# Fitting a minibinder to an HPF/RaiA family protein

The target is an HPF/RaiA family ribosome-associated protein from Acidovorax: MQILFKSRHPEAALMRDTVERRVRFALRRLNALVPRADVQLADVNGPRGGLDKRCQIALRTDGAGEVVVSSVAGDWRTALDEALARAVRHVLKVWRRATVARRGRHRPLALQG

The starting design is a helical minibinder of 87 residues: SLIREAFEKIAKKVVKQSKSKEEAKKLLLKEFGKFIDDNREAIVEAMKEEYGVNEDTPEEKVEILENRFIMNLGEDLMDILDELLNQ

This is the structural model for those sequences.
């Protein structure tokens, strides 16, 4: 899995290693299905009641197209973690539809079943 | 804790079986995934206790918190591996 990280914000840029590790742990079961992850951290607006950190994640999936999610939170770690959870949920949903119609097996720990 | 003890065993196994830091990190990720799968119920209960999850917690929030808890465990295991690799 190739992980690309972008940020225009100097504080968020310091999170590169944290972003890479958390992406690898969150997508640990999907590594073969997601050859590329693009993660962007941005400050969208400082004065909106403290919800001013945005994380956008674009996952290139093998055979299922691109999944794009985002989350906004009061800090970078929370924005990242919420976006990752949504990304995993969306990829697993798409993957299960494409492959599980004739199987009862499932693999993800973070999902029901 | 039992998780910490298990993580120390996993990290030591990974160091013994690896010829480079890069190989060790790849093997660690595989062993971490197996640990999470083998201990799912205990991990979910530990997550619920840590974050105060109950029957009133929305399902989407539970999923976010579970993923966060698992990612935090992964970083804890990586820290133990890094300590062993830098000895």
């Amino acid at each position: 899995m190739q992980i690309l990280f972008k940020s225009r914000h100097p504080e968020a840029a310091l999170m590169r290693d944290t972003v890479e590790r958390r992406v690898r742990f969150a997508l640990r079961r999907l590594n073969a299905l997601v050859p590329r992850a693009d993660v962007q951290l941005a400050d969208v607006n400082g004065p909106r009641g403290g919800l001013d950190k945005r994380c956008q994640i674009a996952l290139r999936t093998d055979g299922a197209g691109e999944v794009v999610v985002s989350s906004v939170a009061g800090d970078w770690r929370t924005a990242l973690d919420e976006a990752l959870a949504r990304a995993v949920r969306h990829v697993l949903k798409v993957w299960r539809r494409a492959t599980v119609a004739r199987r009862g097996r499932h693999r993800p720990l973070a999902l029901q079943g | 804790s039992l998780i910490r003890e298990a993580f120390e065993k996993i990290a030591k196994k990974v160091v013994k079986q690896s010829k480079s830091k890069e190989e060790a990190k790849k093997l660690l990720l595989k062993e971490f995934g197996k640990f999470i799968d083998d201990n799912r119920e205990a991990i979910v209960e530990a997550m619920k206790e840590e974050y105060g999850v109950n029957e009133d917690t929305p399902e989407e929030k539970v999923e976010i918190l579970e993923n966060r808890f698992i990612m935090n465990l992964g970083e804890d295991l990586m820290d133990i591996l890094d300590e062993l690799l830098n000895q």

The site spans two helical stretches of the target. One surrounds Phe25 and Ala26 with arginines, including Arg21, Arg22 and Arg28. The other sets nonpolar Leu84 and Ala85 among charged residues such as Asp81, Arg86 and Arg89. The binder's helix 2 meets the first stretch, while its helix 3 reaches both.

All structures and outcomes here are computed predictions, with no experiments behind them. Every substitution is in the binder, and each mutant is built on, and compared with, the best design so far.

## 1. Asn72Gln and Glu75Thr

Q: What do Asn72Gln and Glu75Thr do in helix 3?

A: They are expected to hurt badly. Originally, Asn72 hydrogen-bonds to target Arg22, while Glu75 forms salt bridges with target Arg21 and Arg22. The mutant cannot be placed reliably. Losing a negative charge beside two arginines is a plausible cause, although the substitutions are not separated.

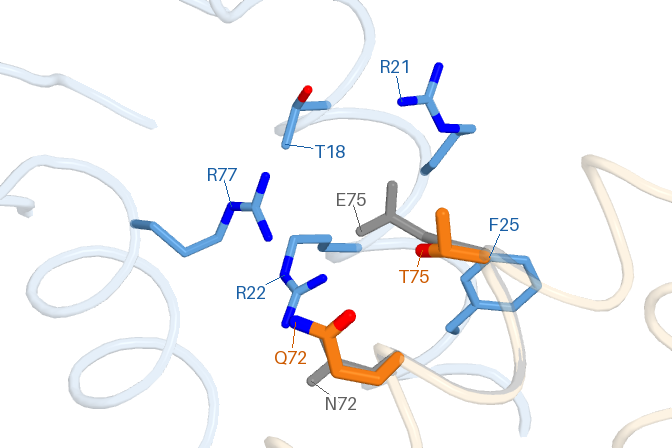
Glu75Thr and Asn72Gln are laid onto the earlier pose near target Arg21 and Arg22, with old side chains gray, new ones orange and target residues blue. In every panel, a dashed line is a polar contact in that particular model; only those that persist from model to model count as bonds in the text.

## 2. Leu29Tyr and Ile64Thr

Q: How does Leu29Tyr in helix 2 fare with Ile64Thr in helix 3?

A: The pair is superior by the score, and both carry forward. Leu29 rests on target Phe25 and Arg28, whereas tyrosine meets Arg24 and Phe25, which may suit its flat ring. Thr64 keeps contact with target Ala85 but gives up Glu82. Either substitution could account for the gain.

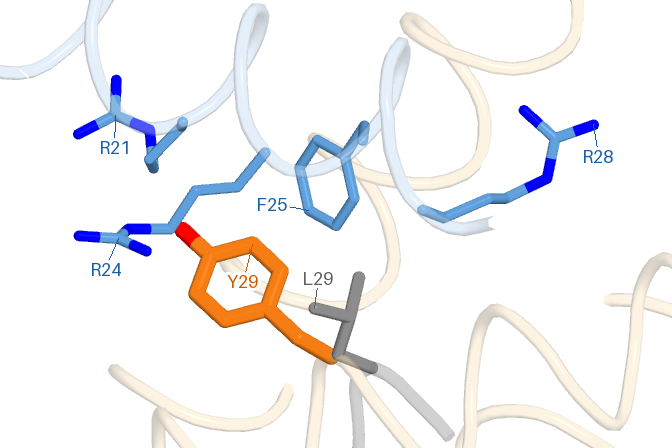
Leu29Tyr is shown with target Arg21, Arg24, Phe25 and Arg28.

## 3. Asp37Arg, Thr64Arg, Met71Asn and Glu75Leu

Q: What happens with Asp37Arg in helix 2 plus Thr64Arg, Met71Asn and Glu75Leu in helix 3?

A: This mutant is far inferior by the score, and its position on the target is uncertain. Polar asparagine replaces a methionine nestled among target Arg22, Ala26, Asp81 and Leu84, and leucine cannot make Glu75's salt bridges. The arginine-rich site may also repel the added positive charges.

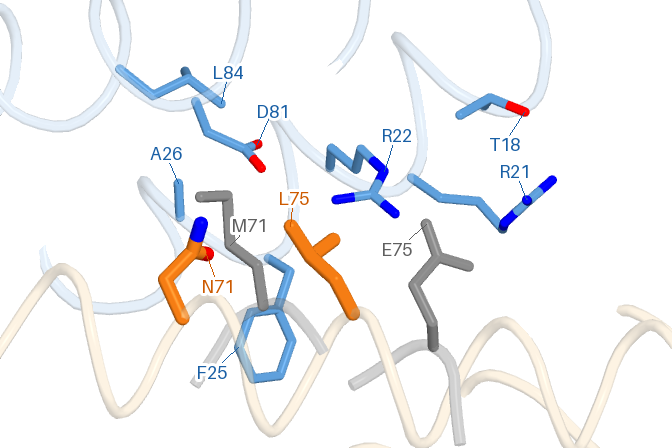
Met71Asn and Glu75Leu appear near target Arg21, Arg22, Ala26 and Leu84.

## 4. Ile70Ala

Q: What is the effect of Ile70Ala in helix 3?

A: Even alone, it is expected to hurt greatly. Isoleucine lies against target Arg28, which alanine only grazes. Arginine has a hydrocarbon stem beneath its charged tip, and alanine is probably too short to cover it.

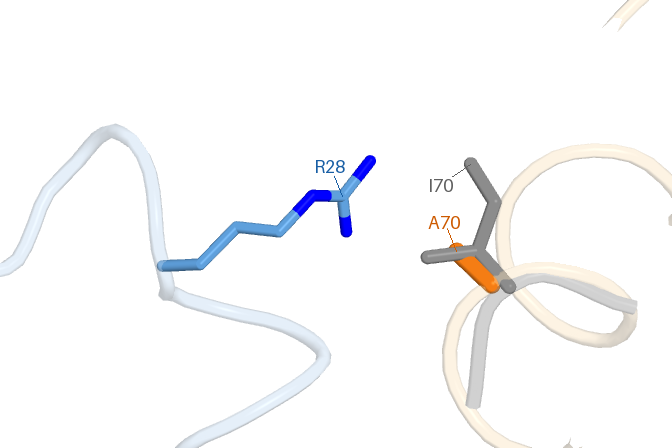
Ile70Ala is drawn beside target Arg28.

## 5. Phe32Arg, Asp38Leu, Asn67Ile and Arg68His

Q: How do Phe32Arg and Asp38Leu in helix 2 combine with Asn67Ile and Arg68His in helix 3?

A: The result is much inferior by the score, with no dependable binding arrangement. It sacrifices Phe32's ring against target Phe25 and Arg28, as well as Arg68's salt bridge to target Asp81. Either loss could matter, while Asp38 has no lasting contact to lose.

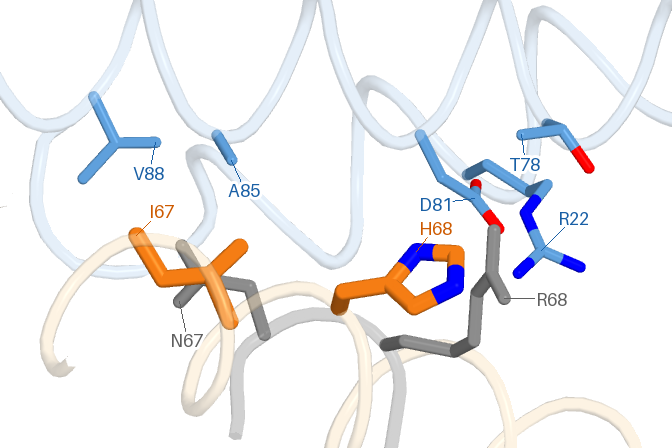
Arg68His and Asn67Ile appear with target Thr78, Asp81, Ala85 and Val88.

## 6. Gly33Ala

Q: What comes of Gly33Ala in helix 2?

A: It is expected to help, and joins the best design so far. Glycine hardly reaches target Arg28, but alanine's methyl group settles against it. Binder Glu75 also gains contact with target Phe25. Closer packing and alanine's preference for helices may both contribute.

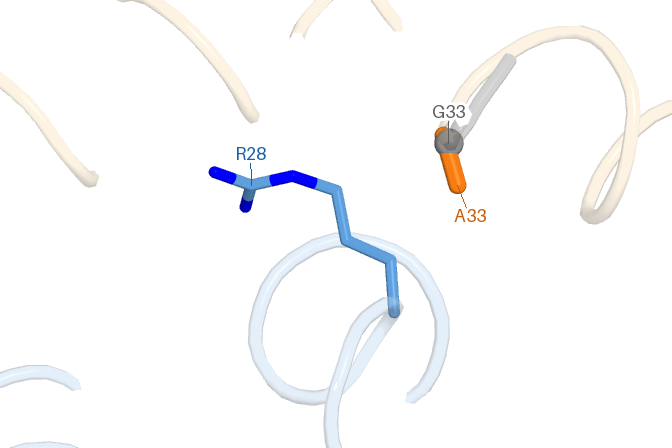
Gly33Ala is shown next to target Arg28.

## 7. Asn72Asp

Q: How does helix 3 respond to Asn72Asp?

A: The mutant is about level by the score, so asparagine stays. A hydrogen bond to target Arg22 becomes a salt bridge. Perhaps the cost of drawing a charged group out of water offsets the added attraction.

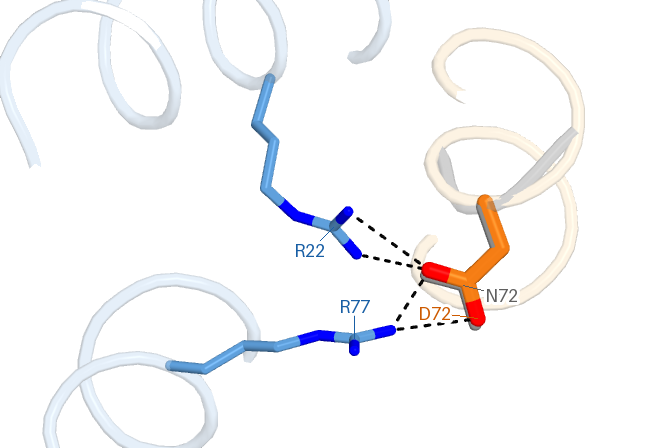
Asn72Asp appears with target Arg22 and Arg77.

## 8. Tyr29Asp, Tyr51Phe, Lys61Thr and Asn72Gly

Q: What about Tyr29Asp and Tyr51Phe in helix 2, with Lys61Thr and Asn72Gly in helix 3?

A: Together they are expected to hurt severely, and no convincing complex emerges. Tyr51 and Lys61 make no steady target contact. Likelier causes are the removal of Tyr29's ring from target Arg24 and Phe25, and a glycine that drops the hydrogen bond to target Arg22 and may loosen the helix.

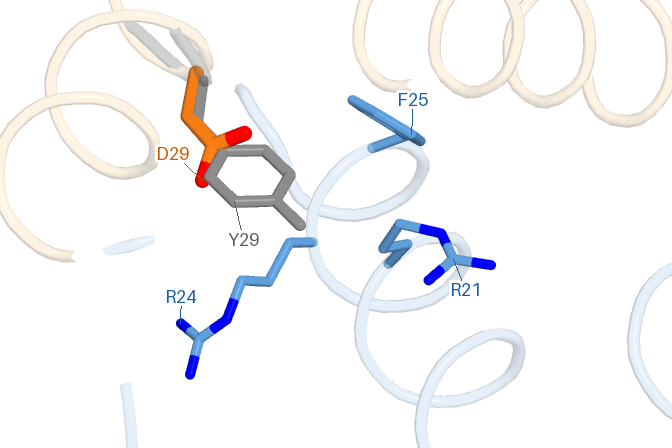
Tyr29Asp is overlaid on the earlier pose beside target Arg21, Arg24 and Phe25.

## 9. Leu2Glu, Ala33Asp, Met71Ala and Asn72Asp

Q: Where do Leu2Glu, Ala33Asp, Met71Ala and Asn72Asp leave the design?

A: They leave it far inferior by the score. This is despite new salt bridges from Asp33 to target Arg28 and from Asp72 to target Arg22 and Arg77. Ala71 keeps only target Arg22, losing Ala26, Asp81 and Leu84, so the missing packing may outweigh the charge pairs. Position 2, in helix 1, stays outside the interface.

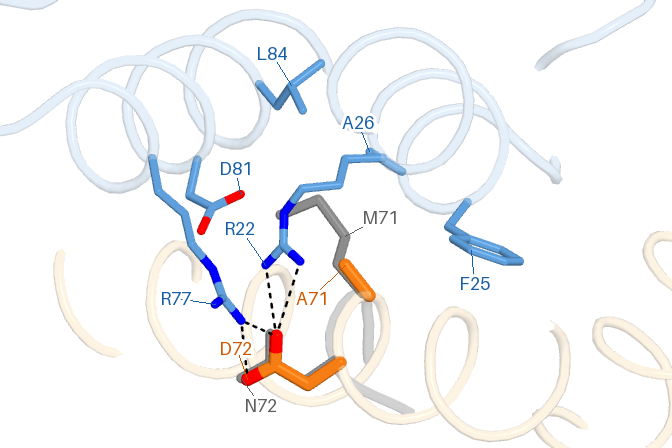
Met71Ala and Asn72Asp are drawn with target Arg22, Ala26, Arg77, Asp81 and Leu84.

## 10. Met71His

Q: What does Met71His do by itself?

A: It is expected to hurt a great deal, leaving the binder's placement unresolved. Flexible methionine fits among target Arg22, Ala26, Asp81 and Leu84, a space that probably cannot accommodate a rigid, polar ring.

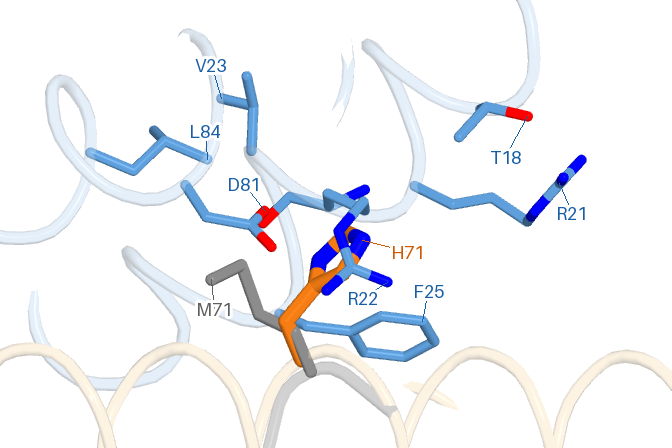
Met71His is superimposed on the earlier pose among target Arg22, Phe25, Asp81 and Leu84.

## 11. Glu45Ala, Asn67Val, Met71Thr and Met78Phe

Q: How does Glu45Ala in helix 2 fare with Asn67Val, Met71Thr and Met78Phe in helix 3?

A: The mutant is superior by the score, and all four substitutions are kept. Where Asn67 only brushes target Ala85 and Val88, valine sits against Asp81, Leu84 and Ala85. Thr71 hydrogen-bonds to target Arg22 and contacts Phe25 and Ala26. Phe78 retains target Arg21 but loses Phe25, and position 45 remains off the interface.

Valine may cover the surface that Met71 vacates, allowing a smaller residue at 71, but no substitution can take sole credit.

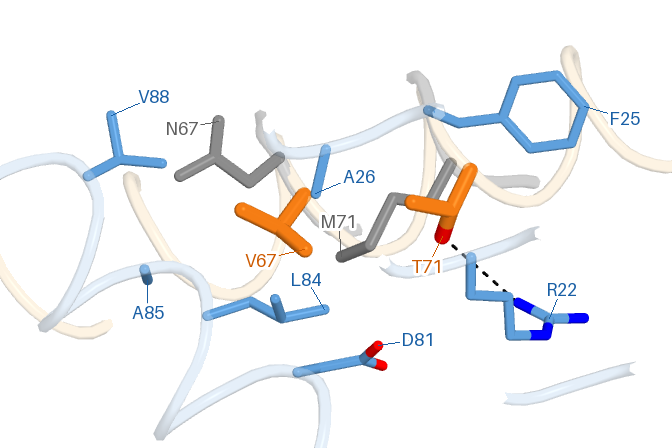
Met71Thr and Asn67Val appear with target Arg22, Phe25, Ala26, Asp81, Leu84 and Ala85.

## 12. Ile36Tyr

Q: What follows from Ile36Tyr in helix 2?

A: By the score, it is greatly inferior. Both side chains touch target Arg28, while contacts shift elsewhere, with binder Thr64 and Val67 losing target Asp81. These changes do not clearly explain so large a drop.

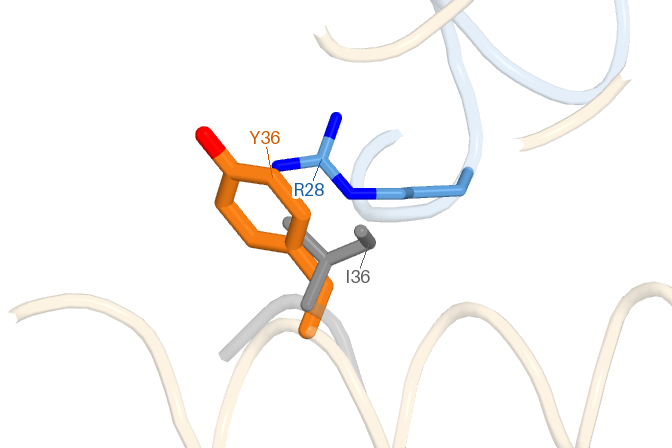
Ile36Tyr is shown beside target Arg28.

## 13. Tyr29Trp, Ala33Ile, Thr71Asp and Glu75Arg

Q: What do Tyr29Trp, Ala33Ile, Thr71Asp and Glu75Arg do together?

A: They are expected to hurt sharply, and the modelled pose is unreliable. Arginine at 75 turns Glu75's attraction to target Arg21 into probable repulsion. Aspartate at 71 brings charge toward target Phe25 and Ala26, and the bulkier residues at 29 and 33 may crowd the interface.

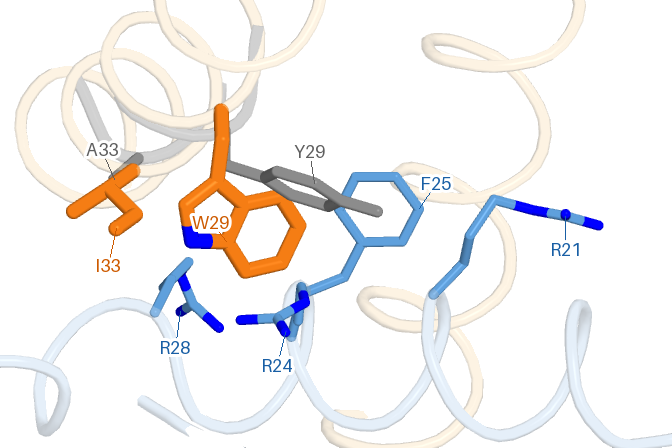
Tyr29Trp and Ala33Ile are laid onto the earlier pose near target Arg24, Phe25 and Arg28.

## 14. Ile70Tyr

Q: How does Ile70Tyr compare with the best design so far?

A: It is inferior by the score. Tyrosine preserves the contact with target Arg28, though binder Val67 loses its contact with target Asp81. Given that alanine also falls short, position 70 seems to favor a medium-sized nonpolar side chain.

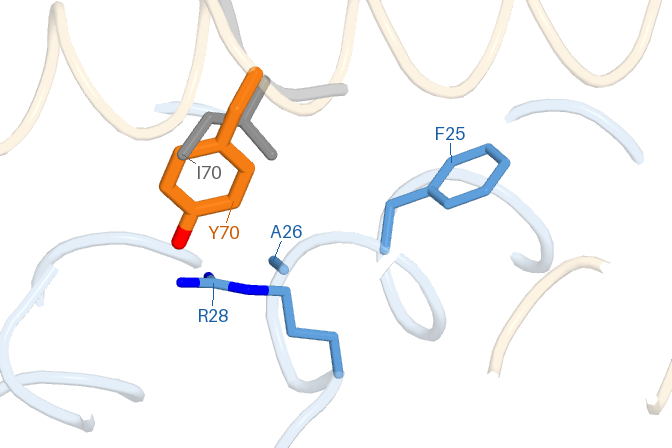
Ile70Tyr appears with target Phe25, Ala26 and Arg28.

## 15. Phe32Tyr, Glu63Gln, Val67Ser and Gly74Glu

Q: What results from Phe32Tyr in helix 2 with Glu63Gln, Val67Ser and Gly74Glu in helix 3?

A: The set is expected to hurt heavily, and yields no trustworthy pose. Glutamine lacks the charge for Glu63's salt bridge to target Arg89, and serine offers less nonpolar surface to target Leu84 and Ala85. Glutamate may also crowd target Phe25, which Gly74 just skims.

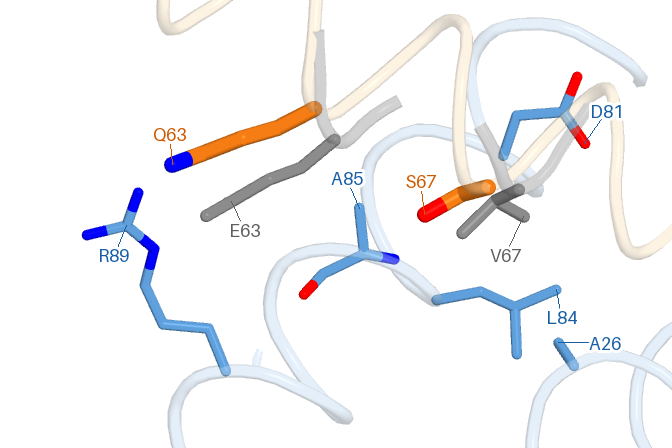
Val67Ser and Glu63Gln are overlaid on the earlier pose near target Leu84, Ala85 and Arg89.

## 16. Ile36Tyr and Arg68Tyr

Q: What if Arg68Tyr accompanies Ile36Tyr?

A: The pair is far inferior by the score. Arg68's salt bridge to target Asp81 and hydrogen bond to target Thr78 give way to simple packing against Asp81 and Glu82. Tyr36 reaches target Arg29 as well as Arg28. Since Ile36Tyr alone fares very poorly, the cost of Arg68Tyr remains unclear.

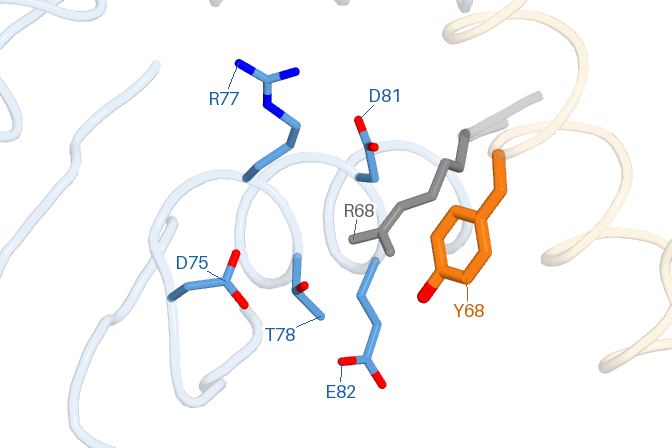
Arg68Tyr is drawn with target Arg77, Thr78, Asp81 and Glu82.

## 17. Phe32Leu and Glu63Phe

Q: How do Phe32Leu and Glu63Phe affect the design?

A: They are expected to hurt badly, and the binder finds no clear placement. One removes the ring lying against target Phe25 and Arg28, and the other removes a salt bridge to target Arg89. Either or both could be responsible.

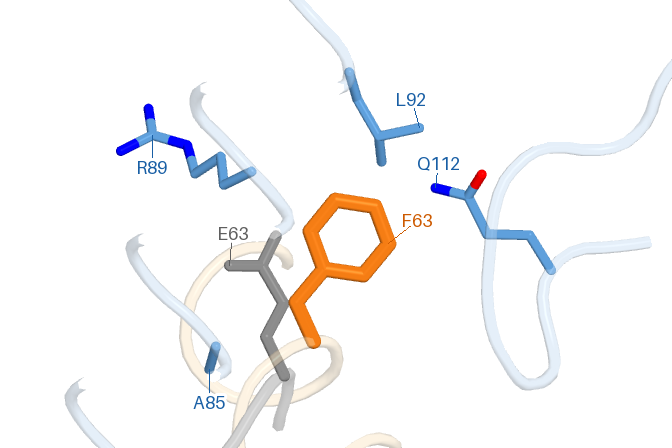
Glu63Phe is shown with target Ala85, Arg89, Leu92 and Gln112.

## What this target wants

Mutant 11 is the best overall, far superior to the start by the score and with a confidently predicted interface. It carries Leu29Tyr, Gly33Ala, Glu45Ala, Ile64Thr, Asn67Val, Met71Thr and Met78Phe.

Its sequence is: SLIREAFEKIAKKVVKQSKSKEEAKKLLYKEFAKFIDDNREAIVAAMKEEYGVNEDTPEEKVETLEVRFITNLGEDLFDILDELLNQ

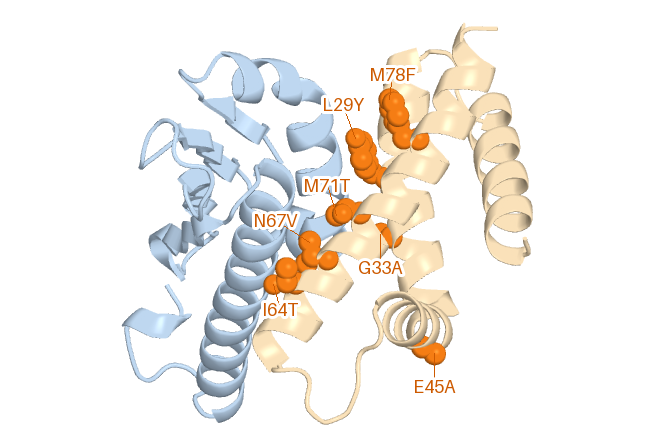
The final complex shows the target in pale blue and the binder in pale orange, with side chains that differ from the start as orange spheres.

The predictions favor closely fitted packing around target Phe25 and Arg28, supplied by binder Tyr29, Phe32, Ala33, Ile36 and Ile70. Single substitutions give the clearest evidence: alanine beats glycine at 33, and isoleucine beats tyrosine at 36 and both alanine and tyrosine at 70.

Along helix 3, they favor a compact nonpolar residue at 67 against target Leu84 and Ala85, combined with threonine at 71 beside target Arg22. Asparagine and aspartate serve about equally at 72. Complementary charges surround this patch: binder Glu75 meets target Arg21, binder Glu59 and Glu63 meet Arg89, binder Glu60 meets Arg86, and binder Arg68 meets Asp81. None of these pairs is tested in isolation.

The predictions disfavor histidine at 71, along with combinations that strip the rings from 29 or 32 or the charges from 63, 68 or 75. They favor preserving the close fit over adding salt bridges, which bring no evident gain in the mutants that place aspartate at 33 or 72.